The target is an HTH arsR-type domain-containing protein from unclassified Candidatus Saccharibacteria.

Target sequence: MTTINCPDKEVFERTRPLFNALGDETRQGILLLLAREVRLSVGDLTHLTKLSRPAVSHHIKILREAELIVEERDGTKRYYHPTFKRYVEPMRELVDQVEQFEQYIDKKQSEEQ

Starting minibinder: EKKKIDEEEEEEAKEFVEEFKKKISQAKSKNQVFLIILKQLLKVLEAAKETKDPEGKRILKIKFIALFYIFNEYFKKNN

Predicted starting complex, target first:
């Protein structure tokens, strides 16, 4: 475990799904629509984004696996709404470790001045 | 009423993005930009967790997603 002089791989691993899922501009757009409209179905998203239904379903699968959206069933329709709850604590840890790393780099540079 | 609220949220998000882009432009390094974005992401997540007003939560979620848009643009073009 380890040296505290660089961020721990496990800390990045806990936030990696967030960054991977939102590294795609289409998925960013889908999440933005969901945040503005409260909840939307795949059909709604297909209409709003002009993407094919298989493409929307693909992006929804990725967002669901990252736990950035929650599925709600209403009769035969499935609706999705956004959530970020999974990432509050992992992000806090990531910020803390990155900040410690920056302080280490600053200290080392001033020692070499 | 809803239309009026949506317009206010859109204006707030636009102001947030513009202010945040100015902060990034003043940063001295890519590492500083990365840390600034991470700190703001966390700040927005924590505010959304603690805010009980549904309208406030929605605005914060929109800001969170906008930060990822800024992050991707900065590191895509500066890589």
């Amino acid at each position: 475990m380890t040296t505290i002089n660089c961020p721990d791989k496990e800390v990045f691993e806990r936030t990696r799904p967030l960054f991977n899922a939102l590294g795609d501009e289409t998925r960013q757009g889908i999440l933005l629509l969901l945040a503005r409209e409260v909840r939307l179905s795949v059909g709604d998203l297909t209409h709003l984004t002009k993407l094919s239904r298989p493409a929307v379903s693909h992006h929804i699968k990725i967002l669901r696996e990252a736990e950035l959206i929650v599925e709600e069933r209403d009769g035969t329709k499935r609706y999705y709404h956004p959530t970020f709850k999974r990432y509050v604590e992992p992000m806090r840890e990531l910020v803390d470790q990155v900040e410690q790393f920056e302080q280490y780099i600053d200290k080392k540079q001033s020692e070499e001045q | 009423e809803k239309k009026k609220i949506d317009e206010e949220e859109e204006e707030e998000a636009k102001e947030f993005v513009e202010e945040f882009k100015k902060k990034i432009s003043q940063a001295k390094s890519k590492n500083q930009v990365f840390l600034i974005i991470l700190k703001q992401l966390l700040k927005v997540l924590e505010a959304a967790k603690e805010t009980k007003d549904p309208e406030g939560k929605r605005i914060l979620k929109i800001k969170f997603i906008a930060l990822f848009y800024i992050f991707n643009e900065y590191f895509k073009k500066n890589n």

All structures and binding changes below are computational predictions, not measurements.

## Trial 1: R58Y

R58Y is predicted to be strongly deleterious. In the starting design, R58 on the binder's third helix lies against the target's A35 and R36. With tyrosine, the model cannot place the binder confidently, so there are no new contacts to compare. A rigid ring may fit poorly where a flexible chain lay.

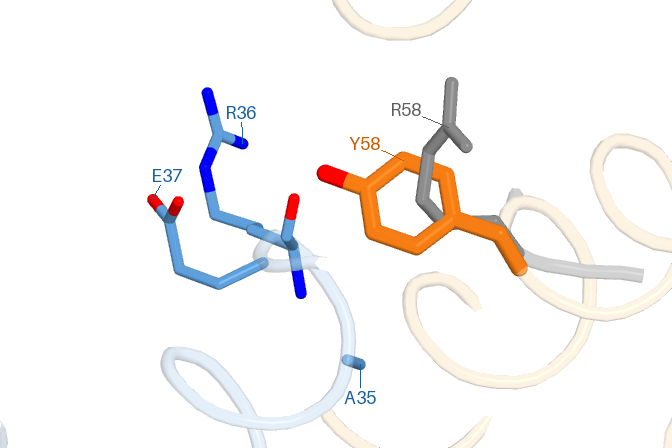
R58Y beside target A35, R36 and E37, with the old side chain in gray, the new one in orange and target residues in blue. In every panel, a dashed line is a polar contact in that particular model; the discussion ignores those that don't recur across predictions.

## Trial 2: L38W

L38W is predicted to impair binding. L38, on the binder's second helix, nestles among the target's hydrophobic F19, L94 and V98. The tryptophan variant has no reliable docked structure. Since both side chains are hydrophobic, size is the likelier problem: the indole probably needs more room than this site offers.

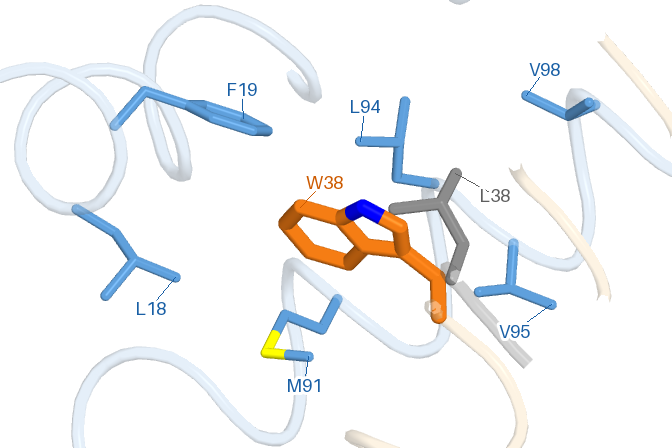
L38W with target L18, F19, M91, L94, V95 and V98.

## Trial 3: L42F

The prediction for L42F is sharply diminished binding. One turn further along the second helix, L42 rests on the target's M91, R92 and V95. Phenylalanine leaves the binding mode uncertain, perhaps because a broad, flat ring cannot sit against the target helix as closely as leucine does.

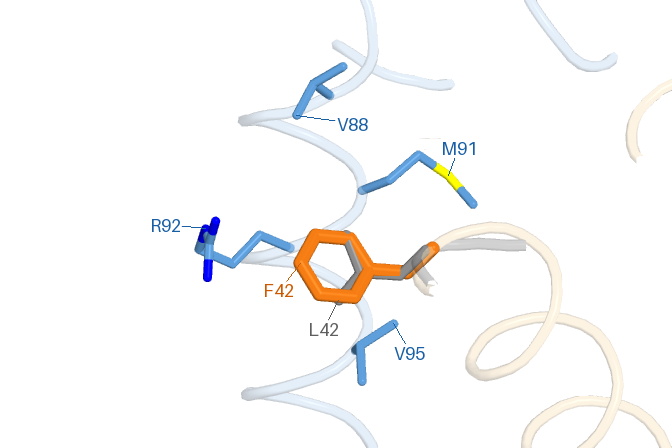
L42F with target V88, M91, R92 and V95.

## Trial 4: F68V

F68V is predicted to be deleterious. From the third helix, F68 reaches a hydrophobic patch formed by the target's L18, F19 and L22. No convincing complex emerges with valine, which is plausibly too short to cover that patch.

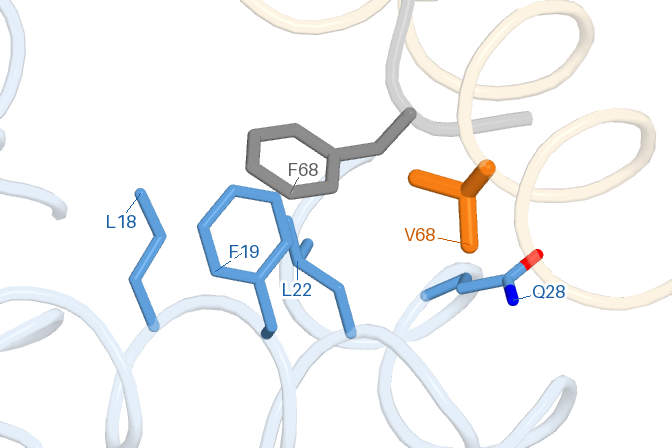
F68V with target L18, F19, L22 and Q28.

## Trial 5: L41A

L41A is predicted to be neutral. L41, on the second helix, leans on the target's M91, while alanine only grazes it. The binder's L42 and L45 also cover M91, which may make this contact expendable. The starting design remains the parent sequence.

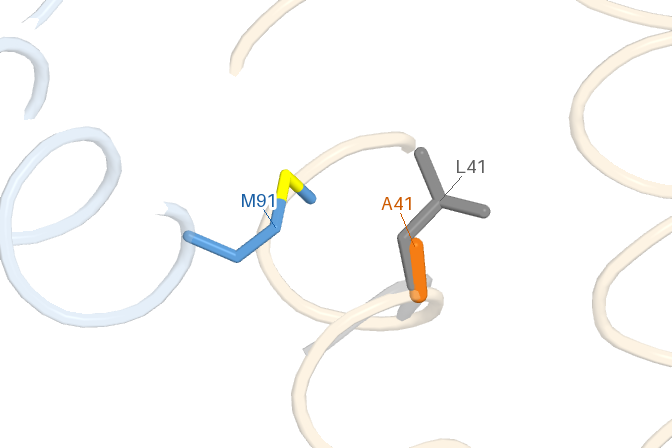
L41A with target M91.

## Trial 6: F64D

F64D is predicted to leave binding about the same. F64, on the third helix, touches the target's L18 and F84, whereas aspartate makes no lasting contact and the binder shifts position. Binder D6 and E9 gain salt bridges to target R36, and binder K39 meets target V95. Meanwhile, the binder's L35, L38 and L45 lose the target's E102, F19 and V88, respectively. The gains may offset the losses, so this says little about aspartate in the original arrangement.

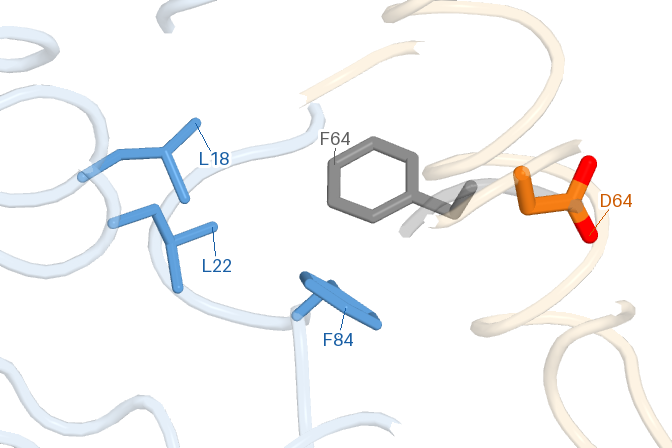
F64D with target L18, L22 and F84.

## Trial 7: I62V

I62V is predicted to diminish binding. I62, on the third helix, sits against the target's L32 and R36. Valine is only one carbon smaller, yet the complex can no longer be modelled with confidence, suggesting that isoleucine's extra reach matters here.

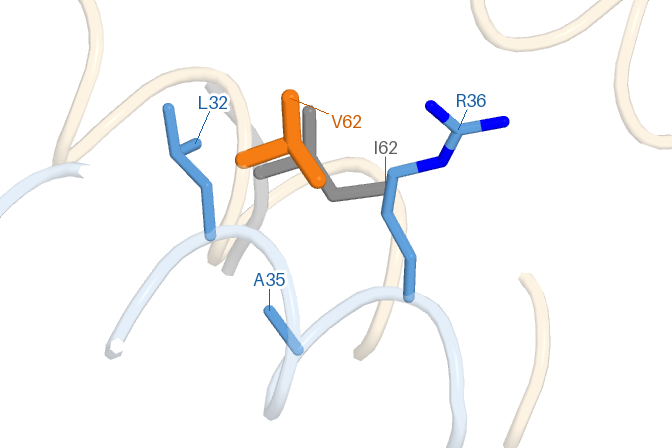
I62V with target L32, A35 and R36.

## Trial 8: F71Y

F71Y is predicted to improve binding. Both rings, late in the third helix, lie against the target's F19. The added hydroxyl has no evident partner, so the contacts do not explain the gain. F71Y joins the parent sequence.

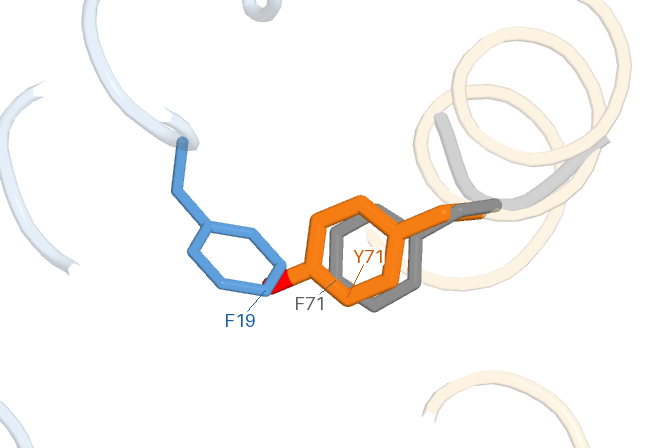
F71Y with target F19.

## Trial 9: F68M

For F68M, the predicted effect is neutral. Methionine keeps the target's F19 and L22 but gives up L18. Elsewhere, binder R58 loses a hydrogen bond to the backbone of target R36, and binder I65 leaves target Q28. A long hydrophobic chain can apparently stand in for the ring, though the parent sequence keeps F68.

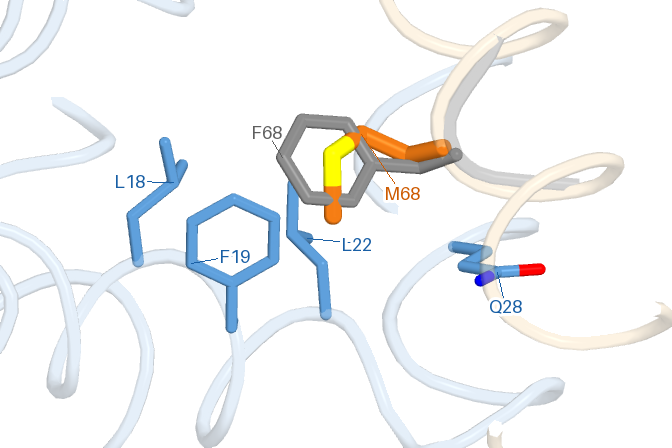
F68M with target L18, F19, L22 and Q28.

## Trial 10: N31R

N31R is predicted to boost binding. N31, early in the second helix, hardly reaches the target's E102. Arginine lies against that glutamate and forms a salt bridge with it, so added length and positive charge probably account for the benefit. Binder E10 also gains a salt bridge to target R36 and binder I65 picks up target F84, while binder R58 loses its hydrogen bond to the R36 backbone. N31R is carried forward.

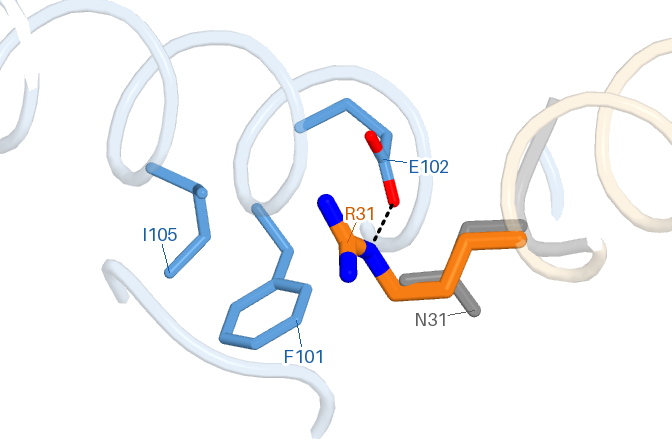
N31R with target F101, E102 and I105.

## Trial 11: E10V

E10V is predicted to be neutral. Valine on the binder's first helix cannot keep E10's salt bridge to the target's R36 and makes no steady contact of its own; binder I65 also loses target Q28. That bridge therefore seems dispensable and is unlikely to explain the previous gain. E10 stays.

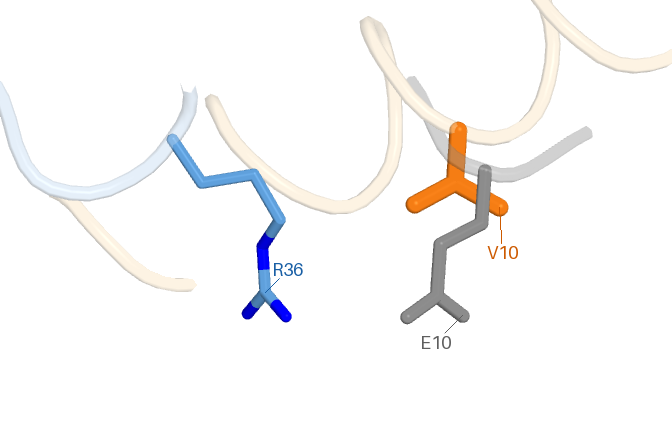
E10V with target R36.

## Trial 12: F68A

F68A is predicted to impair binding severely. Alanine retains the target's L22 but loses L18 and F19. The binder's K39, L41 and F64 gain contacts with target V95, M91 and L22, respectively, while binder I65 loses target F84. Since methionine gave up L18 without penalty, losing F19 looks like the more costly change.

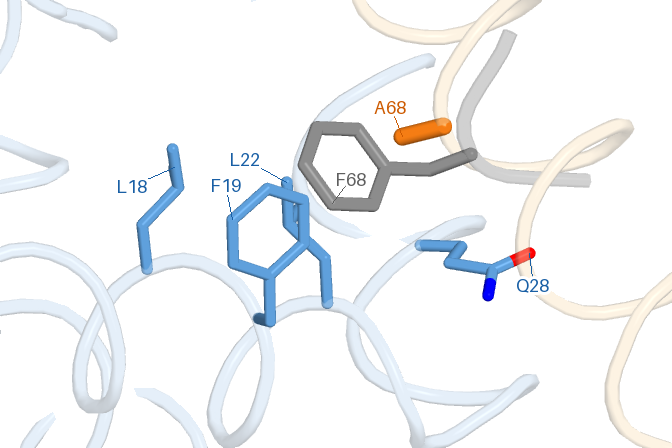
F68A with target L18, F19, L22 and Q28.

## Trial 13: Y71M

Y71M comes out neutral in the prediction. Methionine touches the target's F19 just as tyrosine does, so an aromatic ring does not appear essential. Elsewhere, binder F34 loses target F12 and V98, and binder E73 comes close to the similarly charged target E25, with no clear net cost. The parent sequence retains Y71.

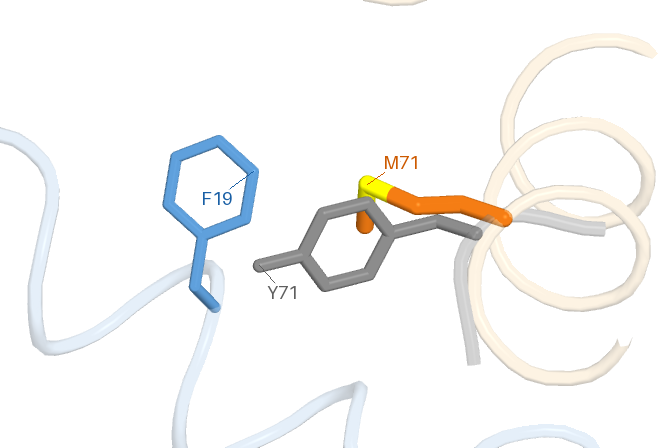
Y71M with target F19.

## Trial 14: R31Q

R31Q is predicted to be highly deleterious. Glutamine loses both the packing and the salt bridge that R31 makes with the target's E102, and finds no stable replacement. Like the original asparagine, it is shorter than arginine and uncharged, supporting the idea that this position needs reach and positive charge.

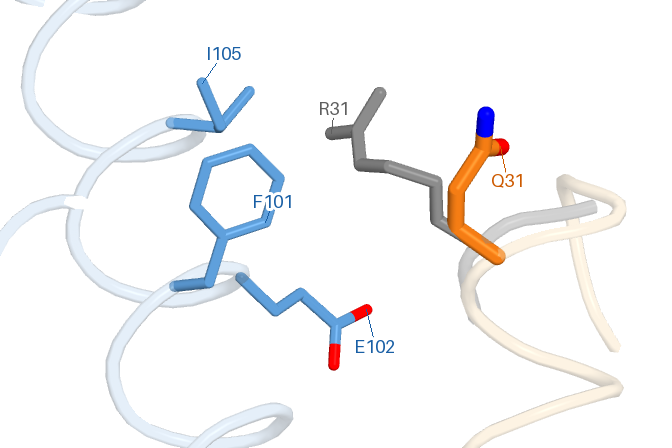
R31Q with target F101, E102 and I105.

## Trial 15: F68V

On the current parent sequence, F68V is predicted to diminish binding greatly. This time there is a structure to read: valine touches the target's L22 but misses L18 and F19, and binder L38 loses target V98. Across the variants at position 68, the simplest inference is that the side chain must be long enough to reach F19.

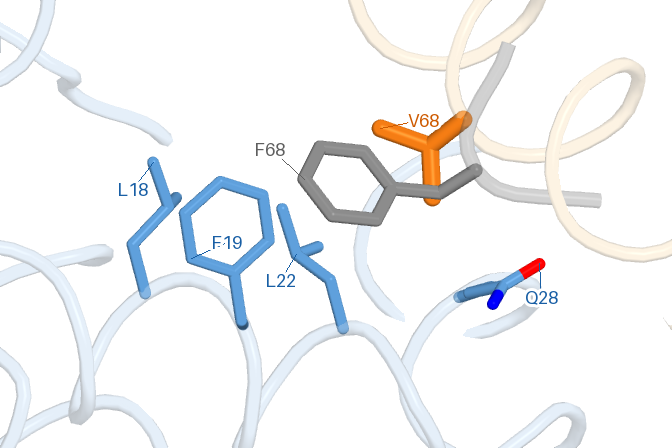
F68V with target L18, F19, L22 and Q28.

## Trial 16: K76E

K76E is predicted to impair binding. K76, near the end of the third helix, only brushes the target's F19 and G23, and glutamate makes no persistent contact. Binder E10 also loses its bridge to target R36, and binder I65 loses target Q28 and F84. In the starting design K76 paired with target E25, so charge repulsion is a possible cause, though the contacts do not show it directly.

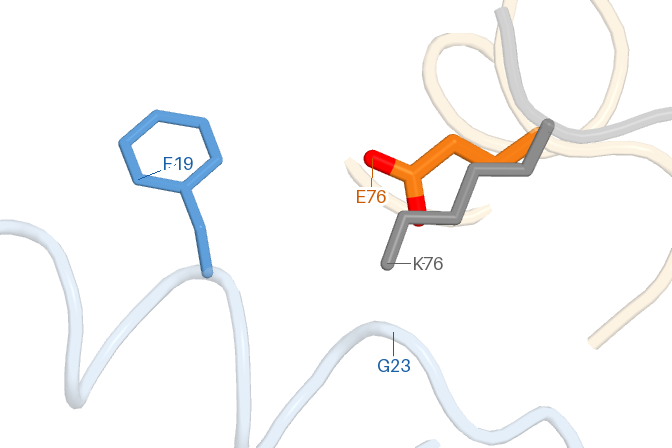
K76E with target F19 and G23.

## Trial 17: A48L

A48L is predicted to be beneficial. A48, late in the second helix, has no consistent contact with the target, but leucine reaches its F84. The binder's L41, L45 and K61 also gain target M91, Y87 and A35, respectively, although binder I65 loses F84. Covering more of this hydrophobic surface is the likely source of the gain. A48L enters the parent sequence.

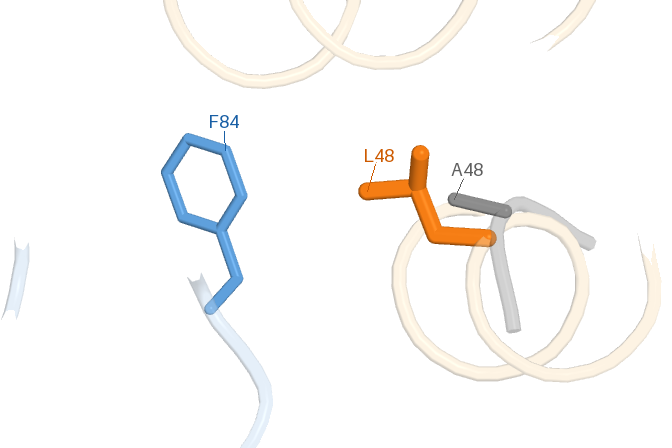
A48L with target F84.

## Trial 18: F64Y

A large loss of binding is predicted for F64Y. Tyrosine touches the target's L18 and F84 just as phenylalanine does, so the contacts leave this unexplained. Polarity alone is not a sufficient explanation either, because aspartate was tolerated here, albeit in an earlier parent sequence and with the binder repositioned.

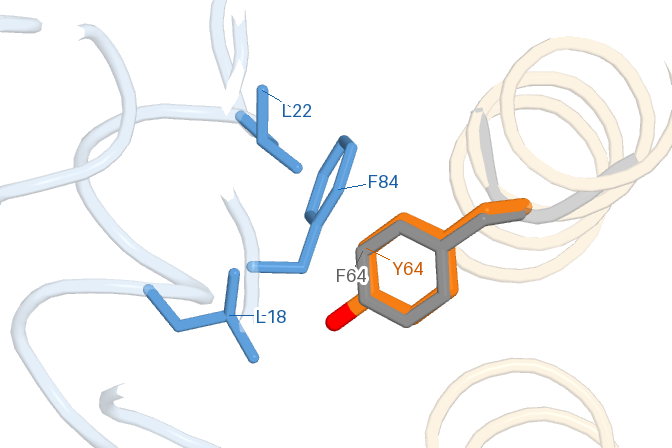
F64Y with target L18, L22 and F84.

## Trial 19: I65V

I65V is predicted to make little difference. Valine preserves this third-helix position's contacts with the target's Q28, L31 and L32, and binder L38 gains target M91. Unlike position 62, this site appears to tolerate the shorter branched side chain. The mutation is not kept.

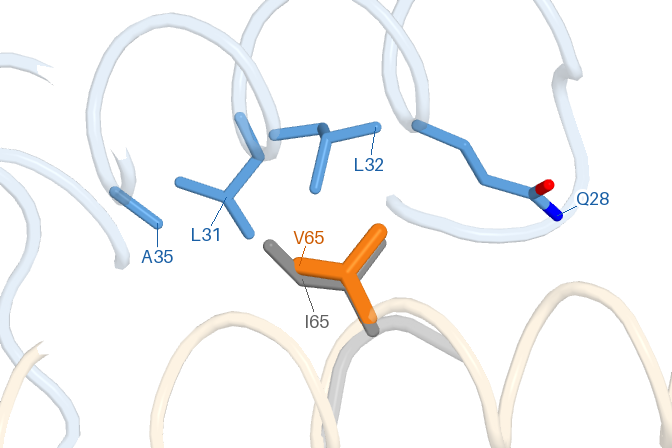
I65V with target Q28, L31, L32 and A35.

## What the predictions favor

The best design carries N31R+A48L+F71Y. It has a confidently modelled interface and is predicted to bind far better than the starting design.

Final sequence: EKKKIDEEEEEEAKEFVEEFKKKISQAKSKRQVFLIILKQLLKVLEALKETKDPEGKRILKIKFIALFYIYNEYFKKNN

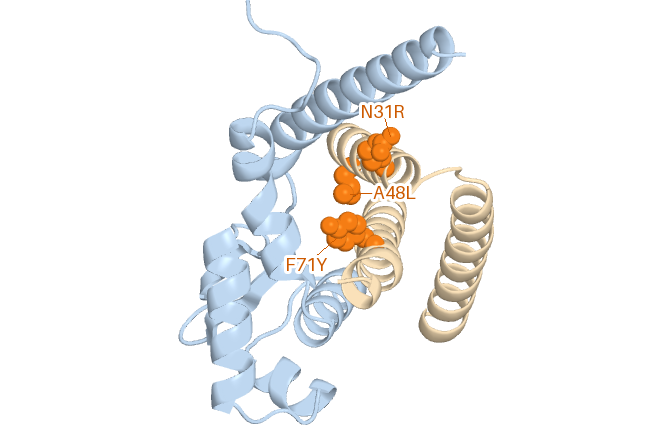
The final complex, with the target in pale blue, the binder in pale orange and the side chains that differ from the start as orange spheres.

The predictions favor a closely fitted hydrophobic face across the binder's second and third helices. On the second, they favor leucine at 38 against target F19, L94 and V98, at 42 against target M91, R92 and V95, and at 48 against target F84. On the third, they favor isoleucine at 62 against target L32 and R36, and phenylalanine or methionine at 68 and tyrosine or methionine at 71, both reaching target F19. Position 41 tolerates alanine, and 65 tolerates valine.

Around that core, the best-supported charge pair is binder R31 with target E102. Arginine at 58 and lysine at 76 are also preferred to the replacements tried, while the salt bridge from binder E10 appears optional. Binder K39 and E46 pair with target E99 and R92, but neither was mutated.

The changes to avoid, on these predictions, are bulky aromatics at 38, 42 or 58, shortened side chains at 62 or 68, uncharged amides at 31, tyrosine at 64 and glutamate at 76.